# Mutating a minibinder against a bacterial phosphoesterase

The target was a bacterial phosphoesterase.

Target sequence: MTRLFITADIHGSLNTWMTIKGLMKPADCLVIAGDLFDTRYGNYSHTDFQPEFIKEDIQKLSQKVYYVYGNCDVPSFFPGYGSTLGFTTLGKNIFLHHGHGTPPIPENTDVIISGHTHCCCLEKKGAQVFMNPGSLTNPRNNVYTYGIIDKFKAEIWDLKTGRSLGAMDL

Starting binder: QSEIFEIYSDFIDEMIEKLRDAMDENGGGISEEEVTKIFKKQLKKFKKKYGKKPAKMLSEKIFRNVYENLLIVARNRRRQERRDRQ

Computed backbone of the complex, before any changes:
């Protein structure tokens, strides 16, 4: 059964990238709400900062990848993407953006996914579900999280405890 | 620099593959002892293939962090699998 593995704000961390790969299942789609690489501001002297490795490795994934640029990404480093992405999967219309801007949300969007704040959020506003998966690299609230969306629900998971922090029915 | 990244990539890719295979065979969960066993075996294989100096240069924080995160990953996958079966 297909599910979406939702993350954001990896910022070139090899440790985070390997953690994500270990958490993913073969049938998962990977969704990244920006700031995957952070080649604009990243510290190349830090051994965990490995954007080139991540760029090569993500292209080898058999899983479908949905990705948008964040404010810390340089598009020429990993070309072919945009700042927003609308797609349909699991019978839902999903809108993906990083959250550093205010793009218009397409009509009939069911799920809005963003990042940028490094703090997880899962809210329902009318018929729409808003998810920010937080960050597995450097969360501002010191809670390391990722999101999972399947046919029935959207959910935030705490990496360190291995427990769900909350879910919303779709 | 390029050589170090290739060596590091080999170790990480092989380790994740072995961990994933073991977790899949055990219904989505493995013990900390099994994770430790896999990690030690892959590190020994890595040192044999590339010598001890590259392993020492990479093993201080990165290998420890990978090991610790693999333990966390095993726990997360087990909890998710248990939830999915309910």
């Amino acid at each position: 059964m297909t599910r979406l593995f939702i993350t954001a704000d990896i910022h070139g961390s090899l440790n985070t990238w390997m953690t994500i790969k270990g958490l993913m299942k073969p049938a998962d789609c990977l969704v990244i709400a920006g700031d995957l690489f952070d080649t604009r501001y990243g510290n190349y002297s830090h051994t965990d900062f490995q954007p080139e490795f991540i760029k090569e490795d993500i292209q080898k994934l058999s899983q479908k990848v949905y990705y948008v640029y964040g404010n810390c990404d340089v598009p020429s480093f990993f070309p072919g993407y945009g700042s927003t992405l609308g797609f349909t999967t699991l019978g839902k219309n999903i809108f993906l953006h990083h959250g550093h801007g205010t793009p218009p949300i397409p009509e009939n969007t069911d799920v809005i996914i963003s990042g940028h704040t490094h703090c997880c959020c899962l809210e329902k506003k009318g018929a729409q579900v808003f998810m920010n998966p937080g960050s597995l690299t450097n969360p501002r609230n010191n809670v390391y999280t990722y999101g999972i969306i399947d046919k029935f629900k959207a959910e935030i998971w705490d990496l360190k405890t291995g427990r769900s922090l909350g879910a919303m029915d779709l | 620099q390029s050589e170090i990244f290739e060596i590091y990539s080999d170790f990480i890719d092989e380790m994740i593959e072995k961990l994933r295979d073991a977790m899949d065979e055990n219904g989505g969960g493995i013990s900390e002892e099994e994770v430790t066993k896999i990690f030690k075996k892959q590190l020994k294989k890595f040192k044999k293939k590339y010598g001890k100096k590259p392993a020492k240069m990479l093993s201080e924080k990165i290998f420890r962090n990978v090991y610790e995160n693999l333990l966390i990953v095993a726990r997360n996958r087990r909890r998710q699998e248990r939830r999915d079966r309910q």

All structures were computed, as was every gain, loss or preservation of binding; nothing was measured.

## Helix 4 and the target's Lys160–Arg163 stretch

The first step was R75L/Q80E. In binder helix 4, Arg75 hydrogen-bonded to the target's Lys160 backbone, while Gln80 grazed its Arg3. The variant ranked lower, leaving the starting design as the reference. No reliable pose emerged. Leucine cannot make that hydrogen bond, though neither mutation was tested alone.

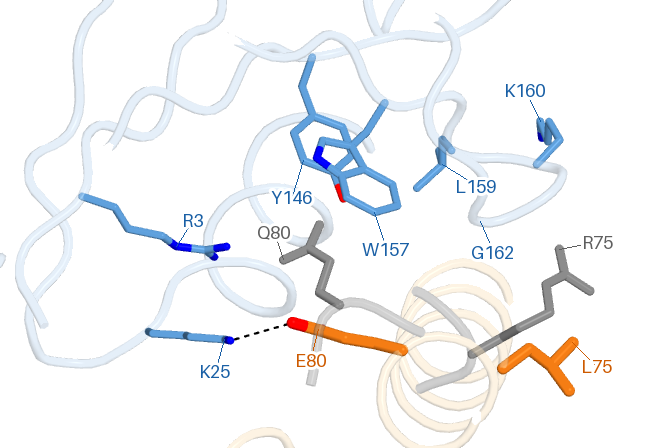
R75L/Q80E near target Arg3 and Lys160, with old side chains gray, new ones orange and target residues blue. Here and below, any dashes link polar atoms that lie close in one sampled model; the description keeps to bonds found in a majority of the models.

Next came E6R/R79G. The binder's Glu6 had no steady partner, and its Arg79 lay against target Gly162 and Arg163. Predicted affinity rose sharply, and this became the reference. Arg6 stayed unengaged, Gly79 skimmed target Trp157 and Gly162, and the pose shifted, bringing binder Asn76 against target Tyr146. Relief of repulsion between the arginines is a plausible cause, although Glu6 changed too.

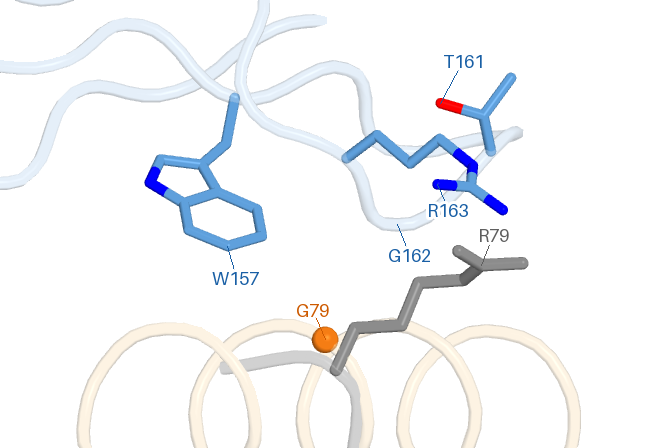
R79G beside target Trp157, Gly162 and Arg163.

## Contacts around the target's Gly22 and Tyr146

R20S/R75M replaced binder arginines that hydrogen-bonded to the target backbone at Lys21 and Lys160, respectively. Computed binding went down steeply. The variant could not be placed with confidence, perhaps because serine is too short for one bond and methionine has no donor for the other.

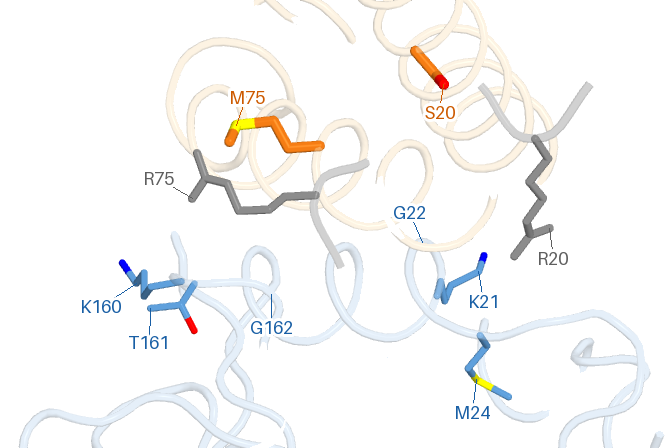
R20S/R75M with target Lys21, Gly22 and Lys160.

V73K changed a helix 4 valine nestled against target Thr19, Gly22 and Leu23. This mutation alone was expected to make a much weaker binder. There was no dependable pose; a long, charged lysine probably could not fit where the compact valine had sat.

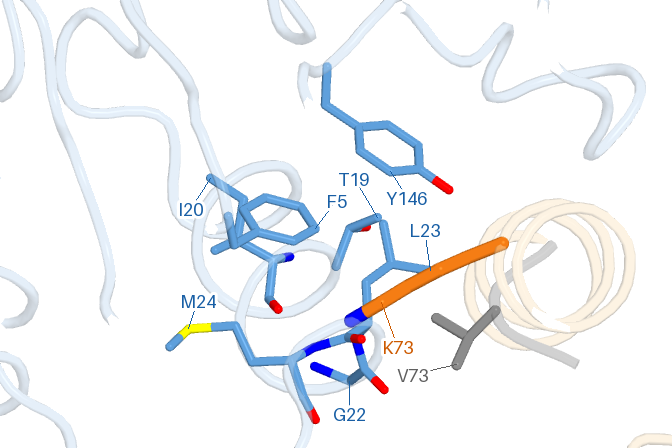
V73K laid onto the earlier pose, near target Thr19, Gly22 and Leu23.

S9L/I12L/N76Y/Q80L involved both contacting helices. Binder Ser9 and Ile12 touched target Phe53 and Met18, respectively. Asn76 and Gln80 both hydrogen-bonded to target Tyr146, with Asn76 also bonding to the Leu159 backbone and Gln80 to Arg3. The design ranked far lower and had no trustworthy pose. Disruption of that polar network may explain this, but no single mutation can be blamed.

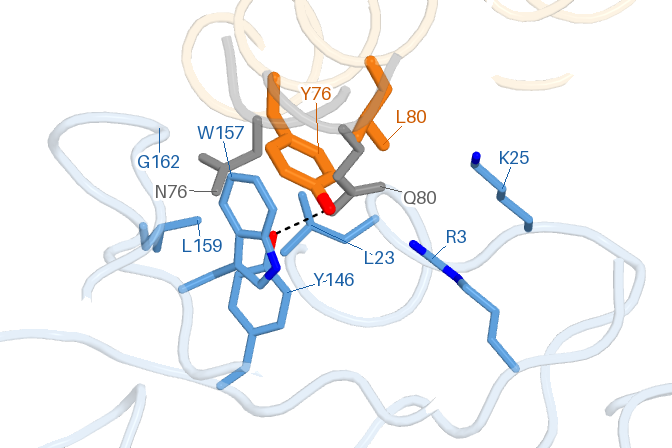
N76Y/Q80L among target Arg3, Tyr146, Trp157 and Leu159.

I72F/R75Q/R77M/D84P followed. Binder Ile72 rested on target Leu159, Arg75 and Arg77 bonded to the backbone at Lys160 and Gly22, and Asp84 paired with Lys25. Predicted affinity fell a long way. In a shifted pose, Phe72 and Met77 only brushed the target, while Gln75 and Pro84 held no steady contact. The combined loss of polar anchors was a likely cause.

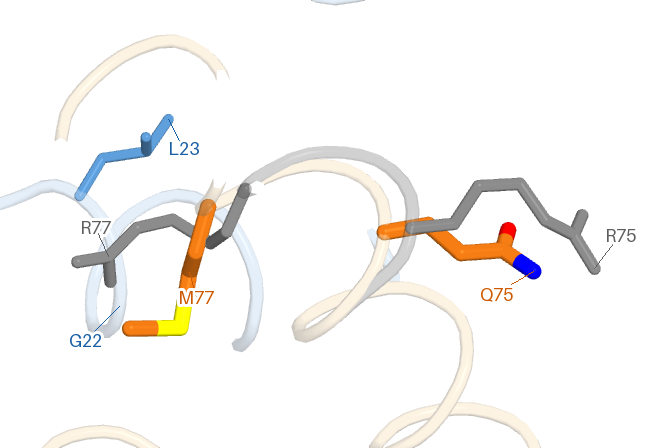
R75Q/R77M near target Gly22 and Leu23, with the old binder laid onto the new pose.

Q80V altered only the glutamine that hydrogen-bonded to target Arg3 and Tyr146 and leaned on Trp157. Computed binding dropped heavily, and no convincing pose remained. Valine is short and nonpolar, so the site appeared to need reach and hydrogen bonding.

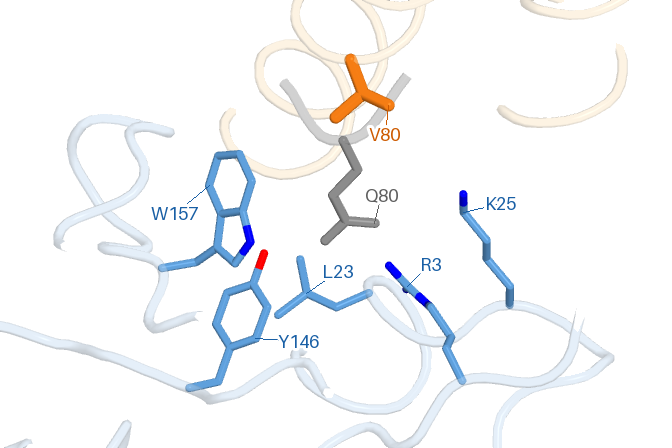
Q80V facing target Arg3, Tyr146 and Trp157.

In F5V/R20Q/I72N/V73N, the original binder residues met the target at Gln50, the Lys21 backbone, Leu159 and the Thr19/Gly22/Leu23 patch, in that order. A far weaker binder was predicted, with an uncertain pose. Polar asparagines may have suited the leucine contacts poorly, consistent with V73K, though the other mutations could have contributed.

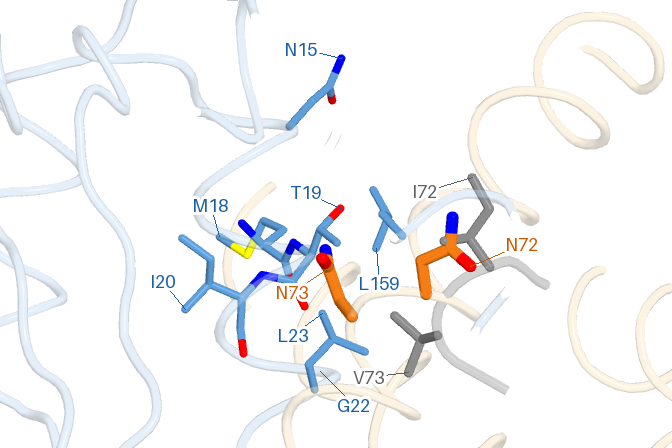
I72N/V73N laid onto the earlier pose, near target Thr19, Leu23 and Leu159.

## The target's Gln50–Phe53 patch and the binder's periphery

S9V changed the helix 1 serine lying against target Phe53. Predicted affinity climbed markedly, and the variant replaced the reference. Val9 kept Phe53 and added target Leu14 and Gln50, while binder Asp13 and Ile16 settled against target Met18. A small hydrophobic side chain apparently filled this largely nonpolar patch better than a hydroxyl had.

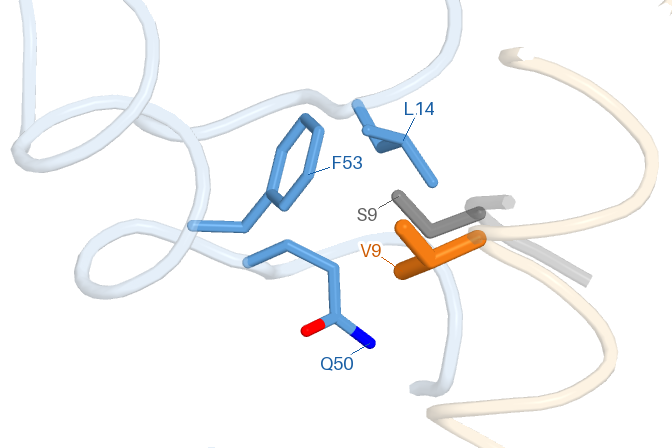
S9V with target Leu14, Gln50 and Phe53, the old binder laid onto the new pose.

E68R reversed a helix 4 charge that had no lasting contact with the target. Computed binding was essentially unchanged, and the reference stayed. Arg68 found no partner either, which probably explains the indifference.

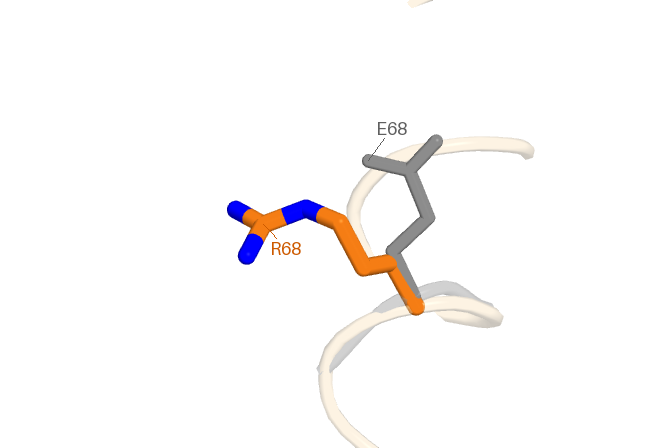
E68R, with no target residue close enough to draw.

In F5I/N65D, binder Phe5 had lain across target His46, Thr47 and Gln50, whereas Asn65 had no regular partner. The variant ranked about level and was not kept. Ile5 only grazed Gln50 and Asp65 remained free, suggesting that the aromatic ring contributed little.

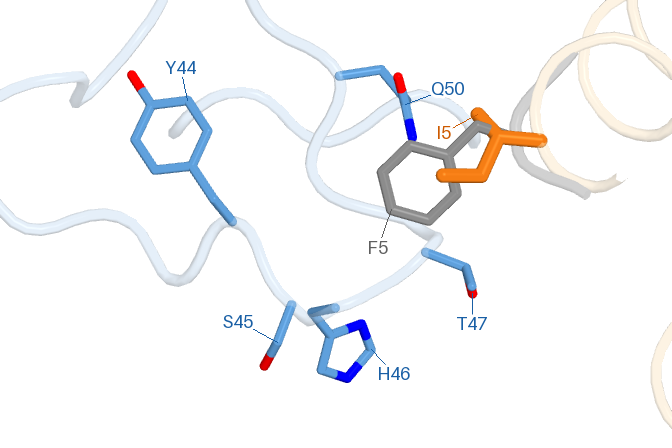
F5I beside target His46, Thr47 and Gln50.

## Helix 4 along the target's Lys25 loop and neighboring strands

R77Q shortened a binder side chain that hydrogen-bonded to the target's Gly22 backbone and packed against Leu23. Computed binding went down sharply. Gln77 preserved the bond but lost Leu23, and binder Val9 left target Leu14. Arginine's long aliphatic stem may have helped seat the binder, though these modest changes do not fully explain the drop.

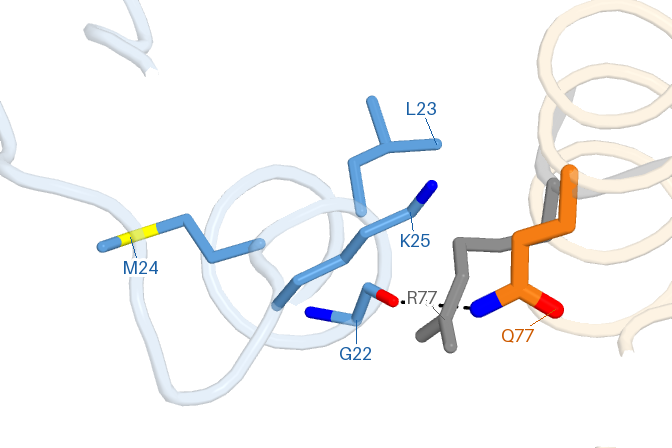
R77Q alongside target Gly22, Leu23 and Lys25.

The next step was I4K/F5L/N76H/R83N. Binder Ile4 brushed target Thr47, Phe5 covered His46, Thr47 and Gln50, Asn76 bonded to Tyr146 and the Leu159 backbone, and Arg83 formed salt bridges with Asp150 and Glu155. The result was expected to be a much weaker binder. Lys4 was unengaged, Leu5 met target Gln50 and Phe53, and His76 retained the asparagine's contacts. Asn83 kept a hydrogen bond to Glu155 but could not form salt bridges, making it a suspect, though an unproven one.

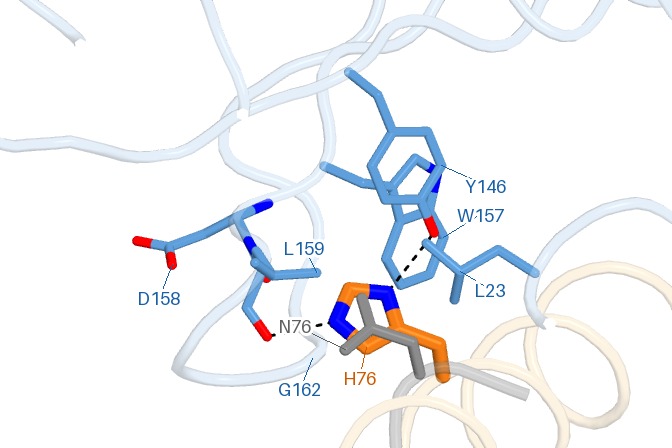
N76H among target Leu23, Tyr146, Asp158 and Leu159.

F5T/E68R/I72W/Q80E revisited Phe5 and the unpartnered Glu68, along with Ile72, on target Leu159, and Gln80, bonded to target Arg3 and Tyr146. Predicted affinity rose, and all four mutations passed into the new reference. Thr5 made only glancing contact and Arg68 none that lasted. Trp72 spanned target Leu159 and Lys160, while Glu80 kept the Tyr146 bond and formed salt bridges with Arg3 and Lys25.

Broader packing and charge pairing were the likeliest contributors, but neither was isolated. Q80E had also been in the lower-ranked first variant, so its effect may have depended on the pose or on keeping Arg75.

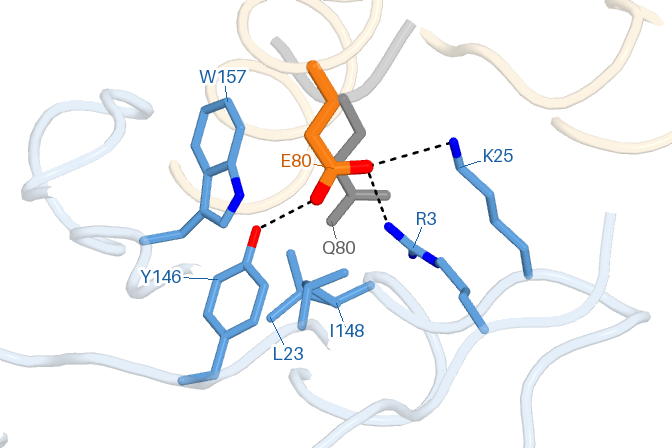
Q80E with target Arg3, Lys25, Tyr146 and Trp157.

## Along the target's Leu14–Gly22 helix

L19H/R20D/V66S/R77F changed binder Leu19, which skimmed target Gly22; Val66, on Met18; and Arg20 and Arg77, which bonded to the backbone at Lys21 and at Gly22 and Met24, respectively. This design ranked much lower. His19 touched target Gly22, Ser66 bonded to Asn15 and Phe77 leaned on Lys25, while Asp20 lost contact. The new contacts probably could not make up for the missing backbone bonds and Met18 packing.

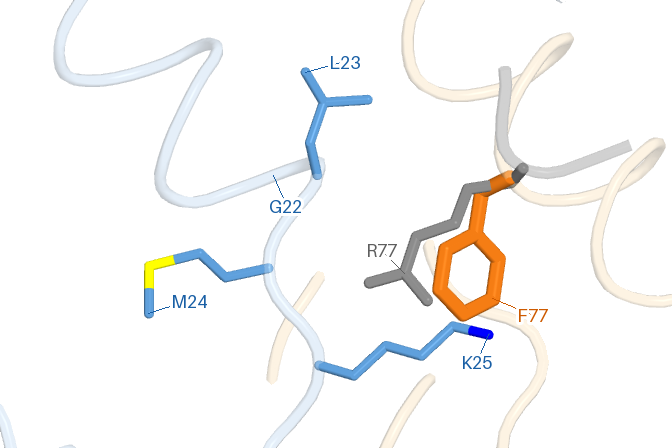
R77F near target Gly22, Met24 and Lys25.

Y8H replaced a helix 1 tyrosine that packed against target Leu14, Thr47 and Asp48 and hydrogen-bonded to Asp48. Computed binding fell. His8 made no steady contact, presumably because the smaller ring could not reach across the same site.

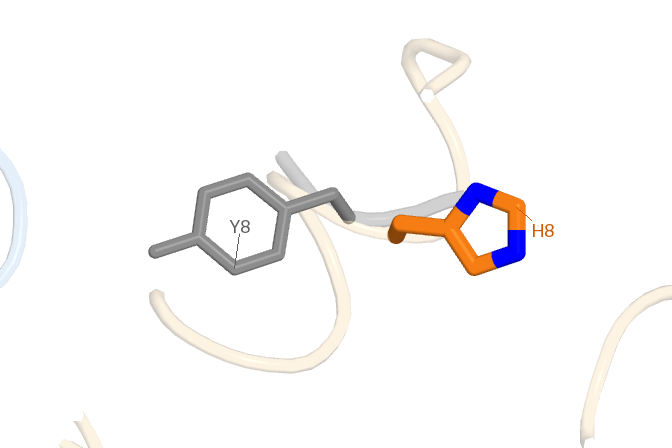
Y8H with the old binder laid onto the new pose and no target residue close enough to draw.

## The whole interface

The best design was the reference carrying F5T/E6R/S9V/E68R/I72W/R79G/Q80E. It had a confidently modelled interface and ranked far above the start.

Final binder: QSEITRIYVDFIDEMIEKLRDAMDENGGGISEEEVTKIFKKQLKKFKKKYGKKPAKMLSEKIFRNVYRNLLWVARNRRGEERRDRQ

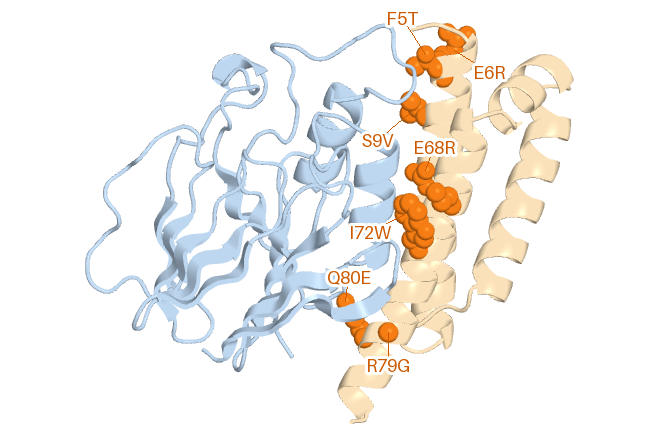
The final complex, with the target pale blue, the binder pale orange and mutated side chains as orange spheres.

On helix 1, the predictions favored a small hydrophobe at position 9 against the target's Leu14 and Phe53, and tyrosine at 8 reaching its Asp48. On helix 4, they favored compact, nonpolar Val73 against the target's Thr19, Gly22 and Leu23, and long Arg77 bonding to the adjacent backbone. Position 80 called for a hydrogen-bonding side chain facing target Arg3 and Tyr146, glutamate in the best design.

Support for the binder's Trp72, Gly79, Asn76 and arginines at 20, 75 and 83 came only from combined mutations, while positions 5 and 68 appeared tolerant. The predictions argued against lysine at 73, shorter side chains at 8 or 77, a nonpolar residue at 80 and, less certainly, a positive charge beside the target's Arg163.